# A minibinder against a Rieske 2Fe-2S domain-containing protein

The site on this Rieske 2Fe-2S domain-containing protein from Armatimonadota poses a mixed chemical problem. Leucines, glycines and a proline offer a largely nonpolar surface, while the charged side chains and backbone groups around them need either water or a polar partner. A 75-residue helical minibinder has to accommodate both.

Target sequence: MPFSQTEIALKSVNLGSIQQIPPGEGREFAVDGELIAIFHSRNGKTYATQALCPHRQAPLADGLLGGATLQCPYHAWKFDLETGRKLGDDACELDTYAVNLTAAGEIILTL

Starting binder: NLENINFSEEEPEKVVERLLKRESKEYAESVAKFYKENEVSDEDFVRFIKKMAKKEGYSDEEIKRIILEIARELQ

The two are predicted to dock like this:
Amino acid sequence: MPFSQTEIALKSVNLGSIQQIPPGEGREFAVDGELIAIFHSRNGKTYATQALCPHRQAPLADGLLGGATLQCPYHAWKFDLETGRKLGDDACELDTYAVNLTAAGEIILTL
Amino acid sequence: NLENINFSEEEPEKVVERLLKRESKEYAESVAKFYKENEVSDEDFVRFIKKMAKKEGYSDEEIKRIILEIARELQ
Repeated sequence: MPFSQTEIALKSVNLGSIQQIPPGEGREFAVDGELIAIFHSRNGKTYATQALCPHRQAPLADGLLGGATLQCPYHAWKFDLETGRKLGDDACELDTYAVNLTAAGEIILTL
Repeated sequence: NLENINFSEEEPEKVVERLLKRESKEYAESVAKFYKENEVSDEDFVRFIKKMAKKEGYSDEEIKRIILEIARELQ
């Protein structure tokens, strides 16, 4: 039997237009009691992670974005936004979330 | 004309070191390396540096003066 989607309690939330996030920038959203960072990369993709860096709770949305790589603003830790993994070692990993844009350019986050 | 400065020619480590004096030289080198290796746009680099410098207490006038001094040194 195929796997039932009801065994995974995921939901999708529409966060509004991607235009609220200029290209190259990130924005923090409060979603169901969690803080989520959404990044609008110049590579044409959108990424979603936990809002705060695990090192010193730096706001990741304020980081420097280069393609799918994010540099944390406080201590220059670097993360791969596709996997959440810290570059250079395995000290930590960001929570990441599925995020997509509708044809109309609205952000659909899946938690 | 801060937006007209080509940071790929101005040694971005020096920009970070001068504007983010509270940060270590190691931090400045890491930010500059990230800018170079990930082909970060000059617009995004400038926006990031200005944001961090303002958090360190620099005024817009001070940021402008320092960036222009760096540009003069490269002439």

All structures here are computed, and outcomes come from scoring their interfaces rather than from measurement. Each variant is made from and compared with the baseline, the best design so far. Residues belong to the binder unless labelled as the target's.

At the start, helix 2 sets Y27 against target H75 and A76, and F34 across the strands bearing target L64 and Q71. Helix 3 places F48 and M52 on target P73 and forms salt bridges with target E25, R42 and D62.

## The charged edge and the ends of helix 2

The first variant combines E to V at position 43 with R to N at position 47, and it is level with the start by the score. Helix 3 gives up salt bridges to target R42 and E25 and a hydrogen bond to the backbone of target G24. Removing R47 from beside the like-charged target R42 may offset these losses. The starting design remains the baseline.

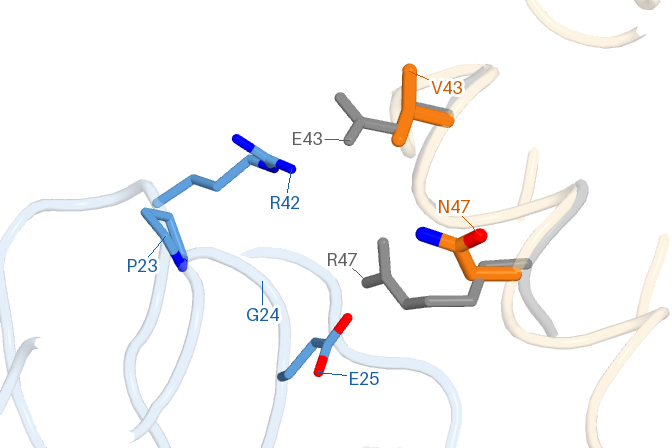
E to V at position 43 and R to N at position 47, with old side chains gray, new ones orange, and target G24, E25 and R42 blue. The close-ups each come from a single predicted structure, whose polar contacts are dashed; the text follows the consensus of the predictions, so the two can differ.

Changing E to K at position 23 is predicted to improve binding. The glutamate in this loop only grazes target Y74, whereas lysine donates a hydrogen bond to its backbone, which a carboxylate cannot do. S30 also switches its hydrogen bonding from target K78 to target Q71. K23 is carried forward.

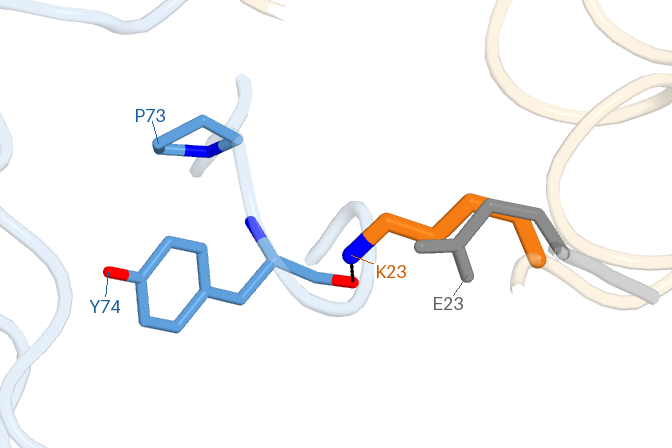
E to K at position 23, beside target P73 and Y74.

With N to S at position 38 and D to T at position 42, the variant is superior by the score. On helix 2, serine touches target G66 less than asparagine does, and position 42 on helix 3 has no stable target contact either way. The contacts do not explain the gain. Both substitutions join the baseline.

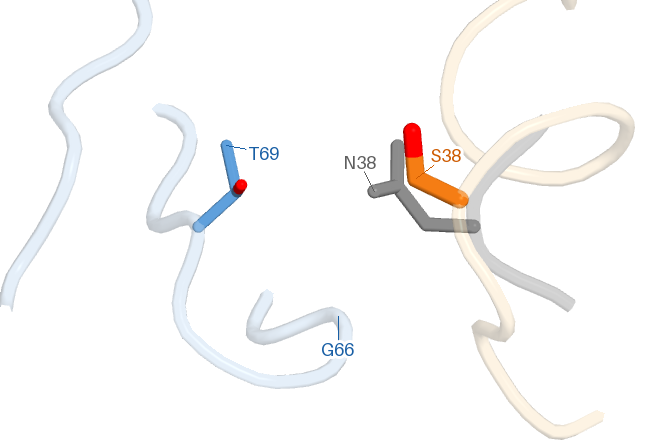
N to S at position 38, near target G66 and T69.

## The faces of helices 2 and 3

Pairing R to H at position 47 with F to S at position 48 is predicted to impair binding severely. In the baseline, R47 pairs with target E25 and F48 covers target G63, L64 and P73; the variant cannot be placed reliably. Since an earlier variant tolerates losing R47, the missing ring is the likelier cause, though it is not tested alone.

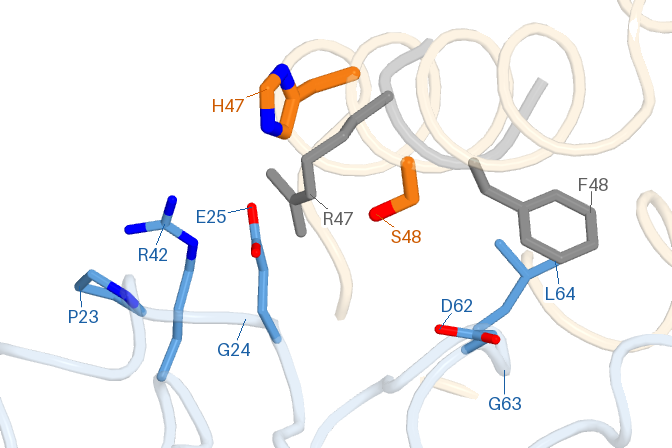
R to H at position 47 and F to S at position 48, with target E25, G63 and L64.

Y to I at position 27 is far inferior by the score. Tyrosine lies along target P73 through A76 and hydrogen-bonds to the backbone of target P73. Isoleucine, shorter and without a hydroxyl, hardly reaches this stretch, and the K23 hydrogen bond disappears too.

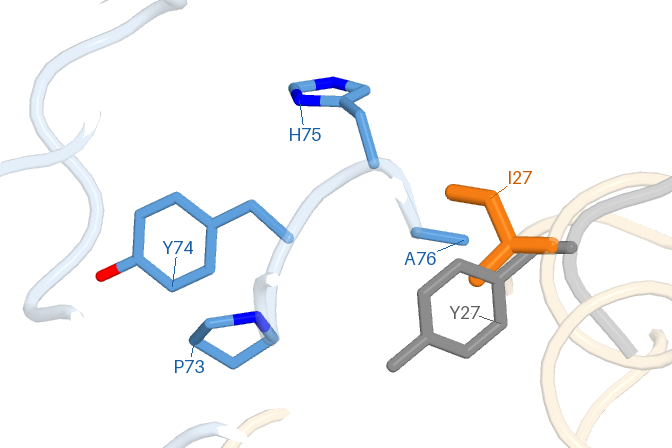
Y to I at position 27, against target P73, Y74, H75 and A76.

Substituting S to T at position 41 and D to Q at position 44 leaves predicted binding about the same. T41, in the loop before helix 3, rests on target R42. Q44 trades a salt bridge with that arginine for hydrogen bonds to it and to the backbone of target G24 and L65. The exchange appears even, and neither substitution is kept.

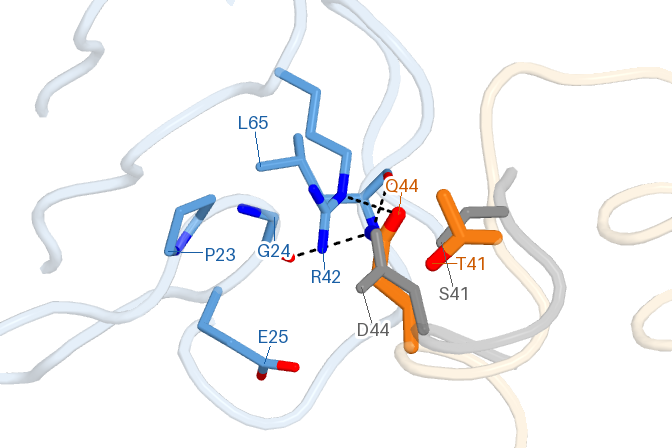
S to T at position 41 and D to Q at position 44, with target G24, R42 and L65.

Together, V to I at position 40 and F to I at position 45 are predicted to diminish binding sharply. Both isoleucines sit more closely against target L64, yet K23 loses its hydrogen bond, as does the S30 backbone. Tighter local packing may come at the cost of the fit elsewhere.

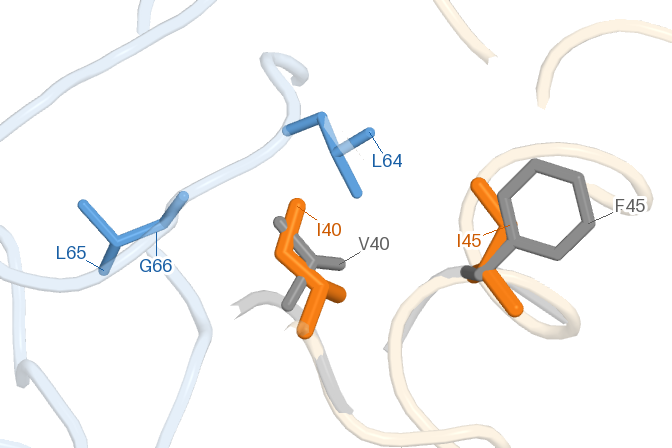
V to I at position 40 and F to I at position 45, near target L64, L65 and G66.

The variant with V to I at position 31 and D to Y at position 44 is inferior by the score. I31 gains packing against target L64 and Q71, and Y44 hydrogen-bonds to the backbone of target D62 and G63. However, positions 43 and 44 both lose their salt bridges to target R42, which may outweigh the additions.

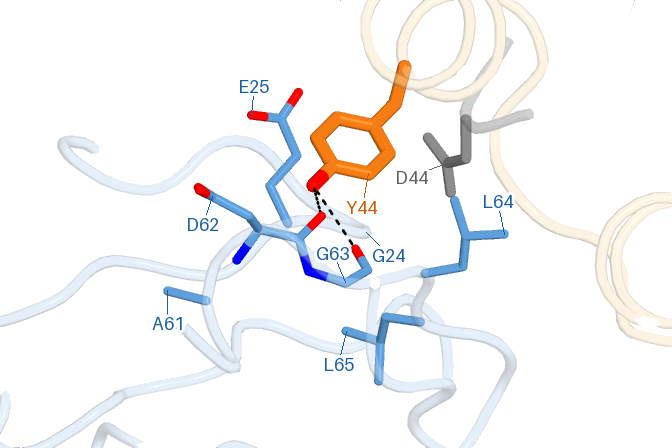
D to Y at position 44, among target E25, D62, G63 and L64.

## The N-terminal loop and the surroundings of target L64

N to D at position 4 makes no appreciable difference to the score. Neither side chain in this loop holds a contact with the target, and although S41 now meets target R42, the baseline stands.

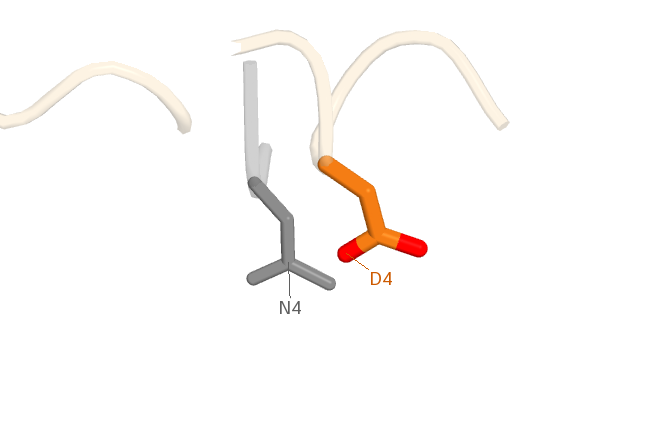
N to D at position 4, with no target residue close enough to draw.

V to A at position 31 is predicted to impair binding greatly. This helix 2 valine only brushes target L64, Q71 and A76, yet with alanine no dependable binding arrangement emerges. Valine may support the packing that holds the binder's face in shape.

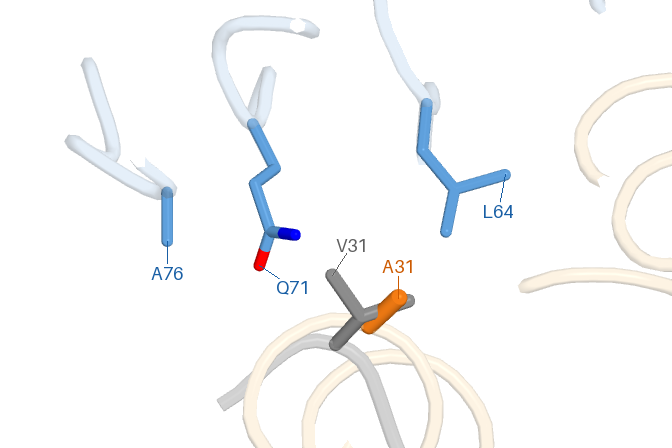
V to A at position 31, near target L64, Q71 and A76.

Changing D to G at position 44 gives a far inferior score. The salt bridge to target R42 gives way to a faint contact with target L64. Unlike glutamine, glycine offers the arginine no polar side chain, and its flexibility may also loosen helix 3.

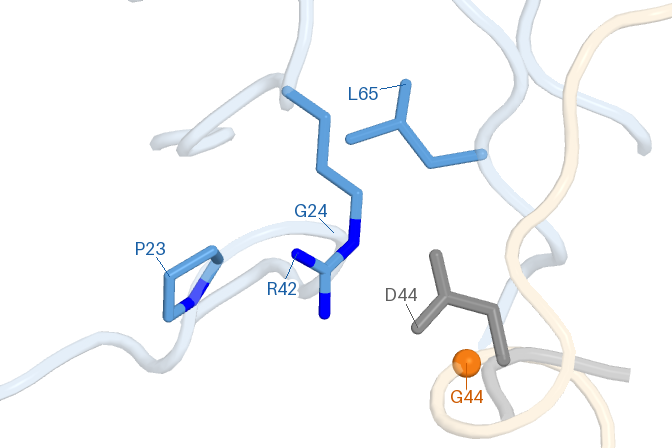
D to G at position 44, with target G24, R42 and L65.

Combining S to T at position 38 with F to Y at position 45 is predicted to diminish binding greatly. Their light contacts, with target G66 and L64 respectively, persist, while the S30 backbone loses its hydrogen bond to target Q71. These small shifts do little to explain so large a drop.

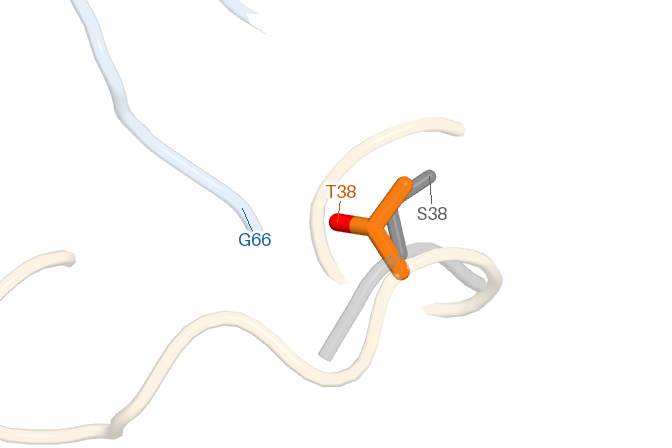
S to T at position 38, beside target G66.

R to P at position 47 with M to F at position 52 is far inferior by the score. The baseline residues engage target E25 and P73 respectively, but the variant's placement is uncertain. Proline lacks the amide hydrogen that a helix needs, and phenylalanine may crowd target P73; either could be responsible.

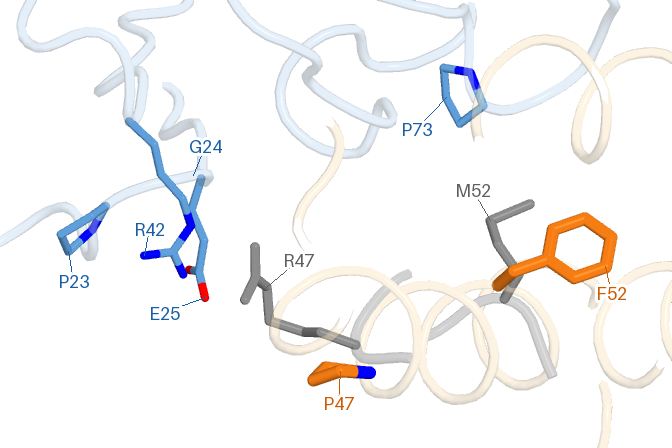
R to P at position 47 and M to F at position 52, with target E25, R42 and P73.

V to I at position 40, this time with F to R at position 45, is predicted to impair binding heavily. I40 stays in light contact with the target, while R45 makes no lasting contact. E37 gains a salt bridge to target K78 and Y35 meets target L64, but the K23 and S30 backbone-directed or backbone-borne hydrogen bonds vanish, and M52 leaves target P73. The binder appears to shift on the site.

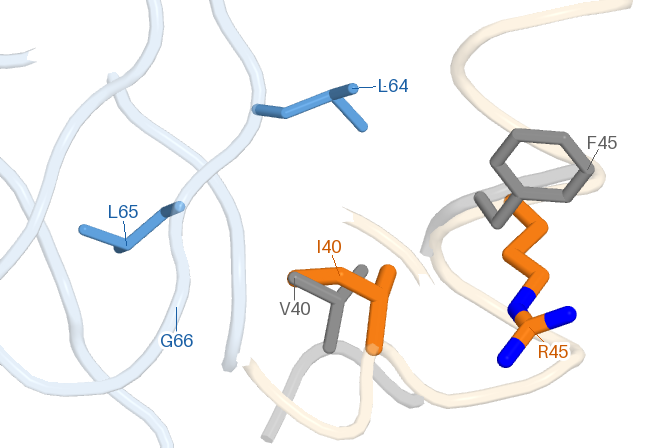
V to I at position 40 and F to R at position 45, near target L64, L65 and G66.

## Along the target's strands and histidine loop

By the score, S to H at position 30 is inferior. Serine hydrogen-bonds to target Q71 through both side chain and backbone, whereas histidine merely skims target Q71 and A76. The ring is probably too bulky for this close approach.

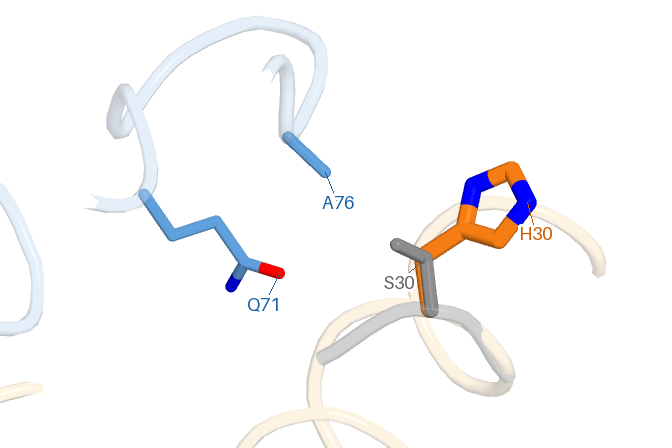
S to H at position 30, facing target Q71 and A76.

F to N at position 45 is predicted to diminish binding severely. Phenylalanine has only marginal contact with target L64, but asparagine leaves the complex without a trustworthy model. Every variant that replaces F45 fares much worse, suggesting a role in the binder's own packing, though only this one isolates the position.

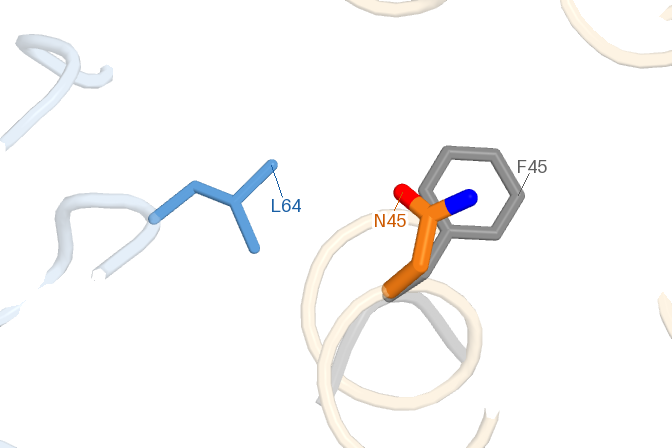
F to N at position 45, near target L64.

The variant carrying Y to T at position 27 is far inferior by the score. As with isoleucine, contact with target Y74, H75 and A76 fades, and the hydrogen bonds from positions 23 and 27 are lost. A hydroxyl apparently achieves little without the ring's reach and surface.

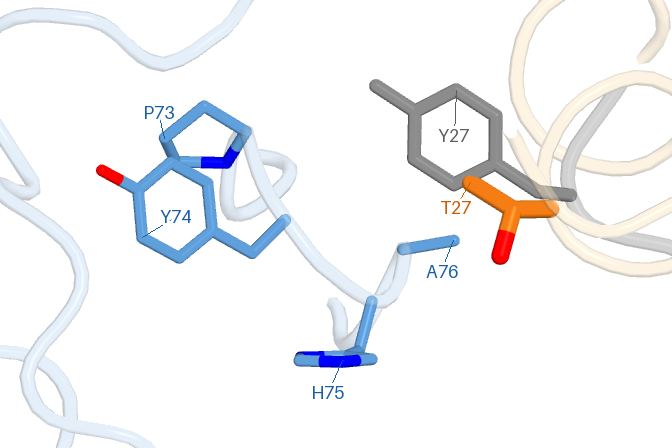
Y to T at position 27, against target P73, Y74, H75 and A76.

## Helix 1 and the contact with target D62

E to Q at position 11 and P to A at position 12 together are predicted to boost binding. Neither helix 1 position has a steady target contact before or after, so the interface offers no explanation. Alanine may favor the helix, but its effect cannot be separated from that of removing a charge. Both substitutions enter the baseline.

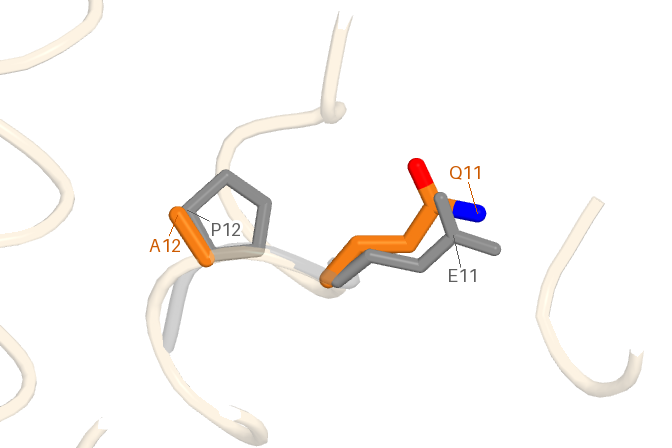
E to Q at position 11 and P to A at position 12, with no target residue in range.

K to L at position 51 ties with the baseline by the score. Leucine keeps this helix 3 position against target D62 but forfeits the salt bridge, perhaps cheaply because K55 also pairs with that aspartate. K51 stays.

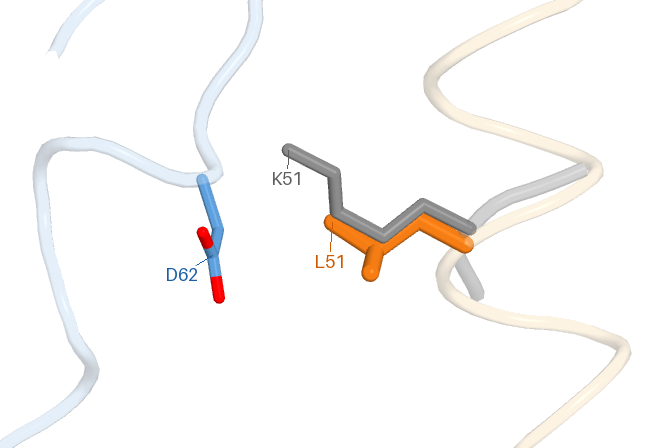
K to L at position 51, beside target D62.

## The whole interface

The best design carries K23, S38, T42, Q11 and A12. It is far superior to the start by the score, and its interface is predicted with confidence.

Final binder: NLENINFSEEQAEKVVERLLKRKSKEYAESVAKFYKESEVSTEDFVRFIKKMAKKEGYSDEEIKRIILEIARELQ

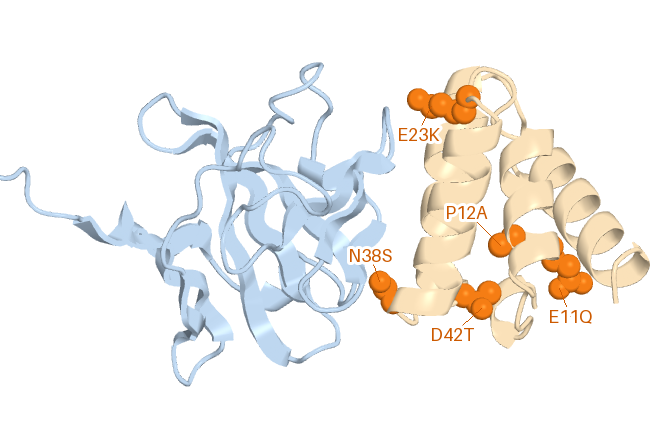
The final complex, with the target pale blue, the binder pale orange, and side chains that differ from the start as orange spheres.

The predictions favor tyrosine at position 27 along target P73 through A76, flanked by a lysine at 23 that reaches the backbone of target Y74 and a small serine at 30 for target Q71. F34, V40, F48 and M52 supply nonpolar cover around target L64 and P73, although none is tested alone. Position 44 is best served by a polar partner for target R42, while the salt bridges from positions 43, 47 and 51 appear more dispensable.

The predictions also favor keeping V31 and F45, despite their slight contact with the target. They argue against shrinking Y27, enlarging S30, putting glycine or proline in helix 3, and adding local packing at the expense of existing polar contacts.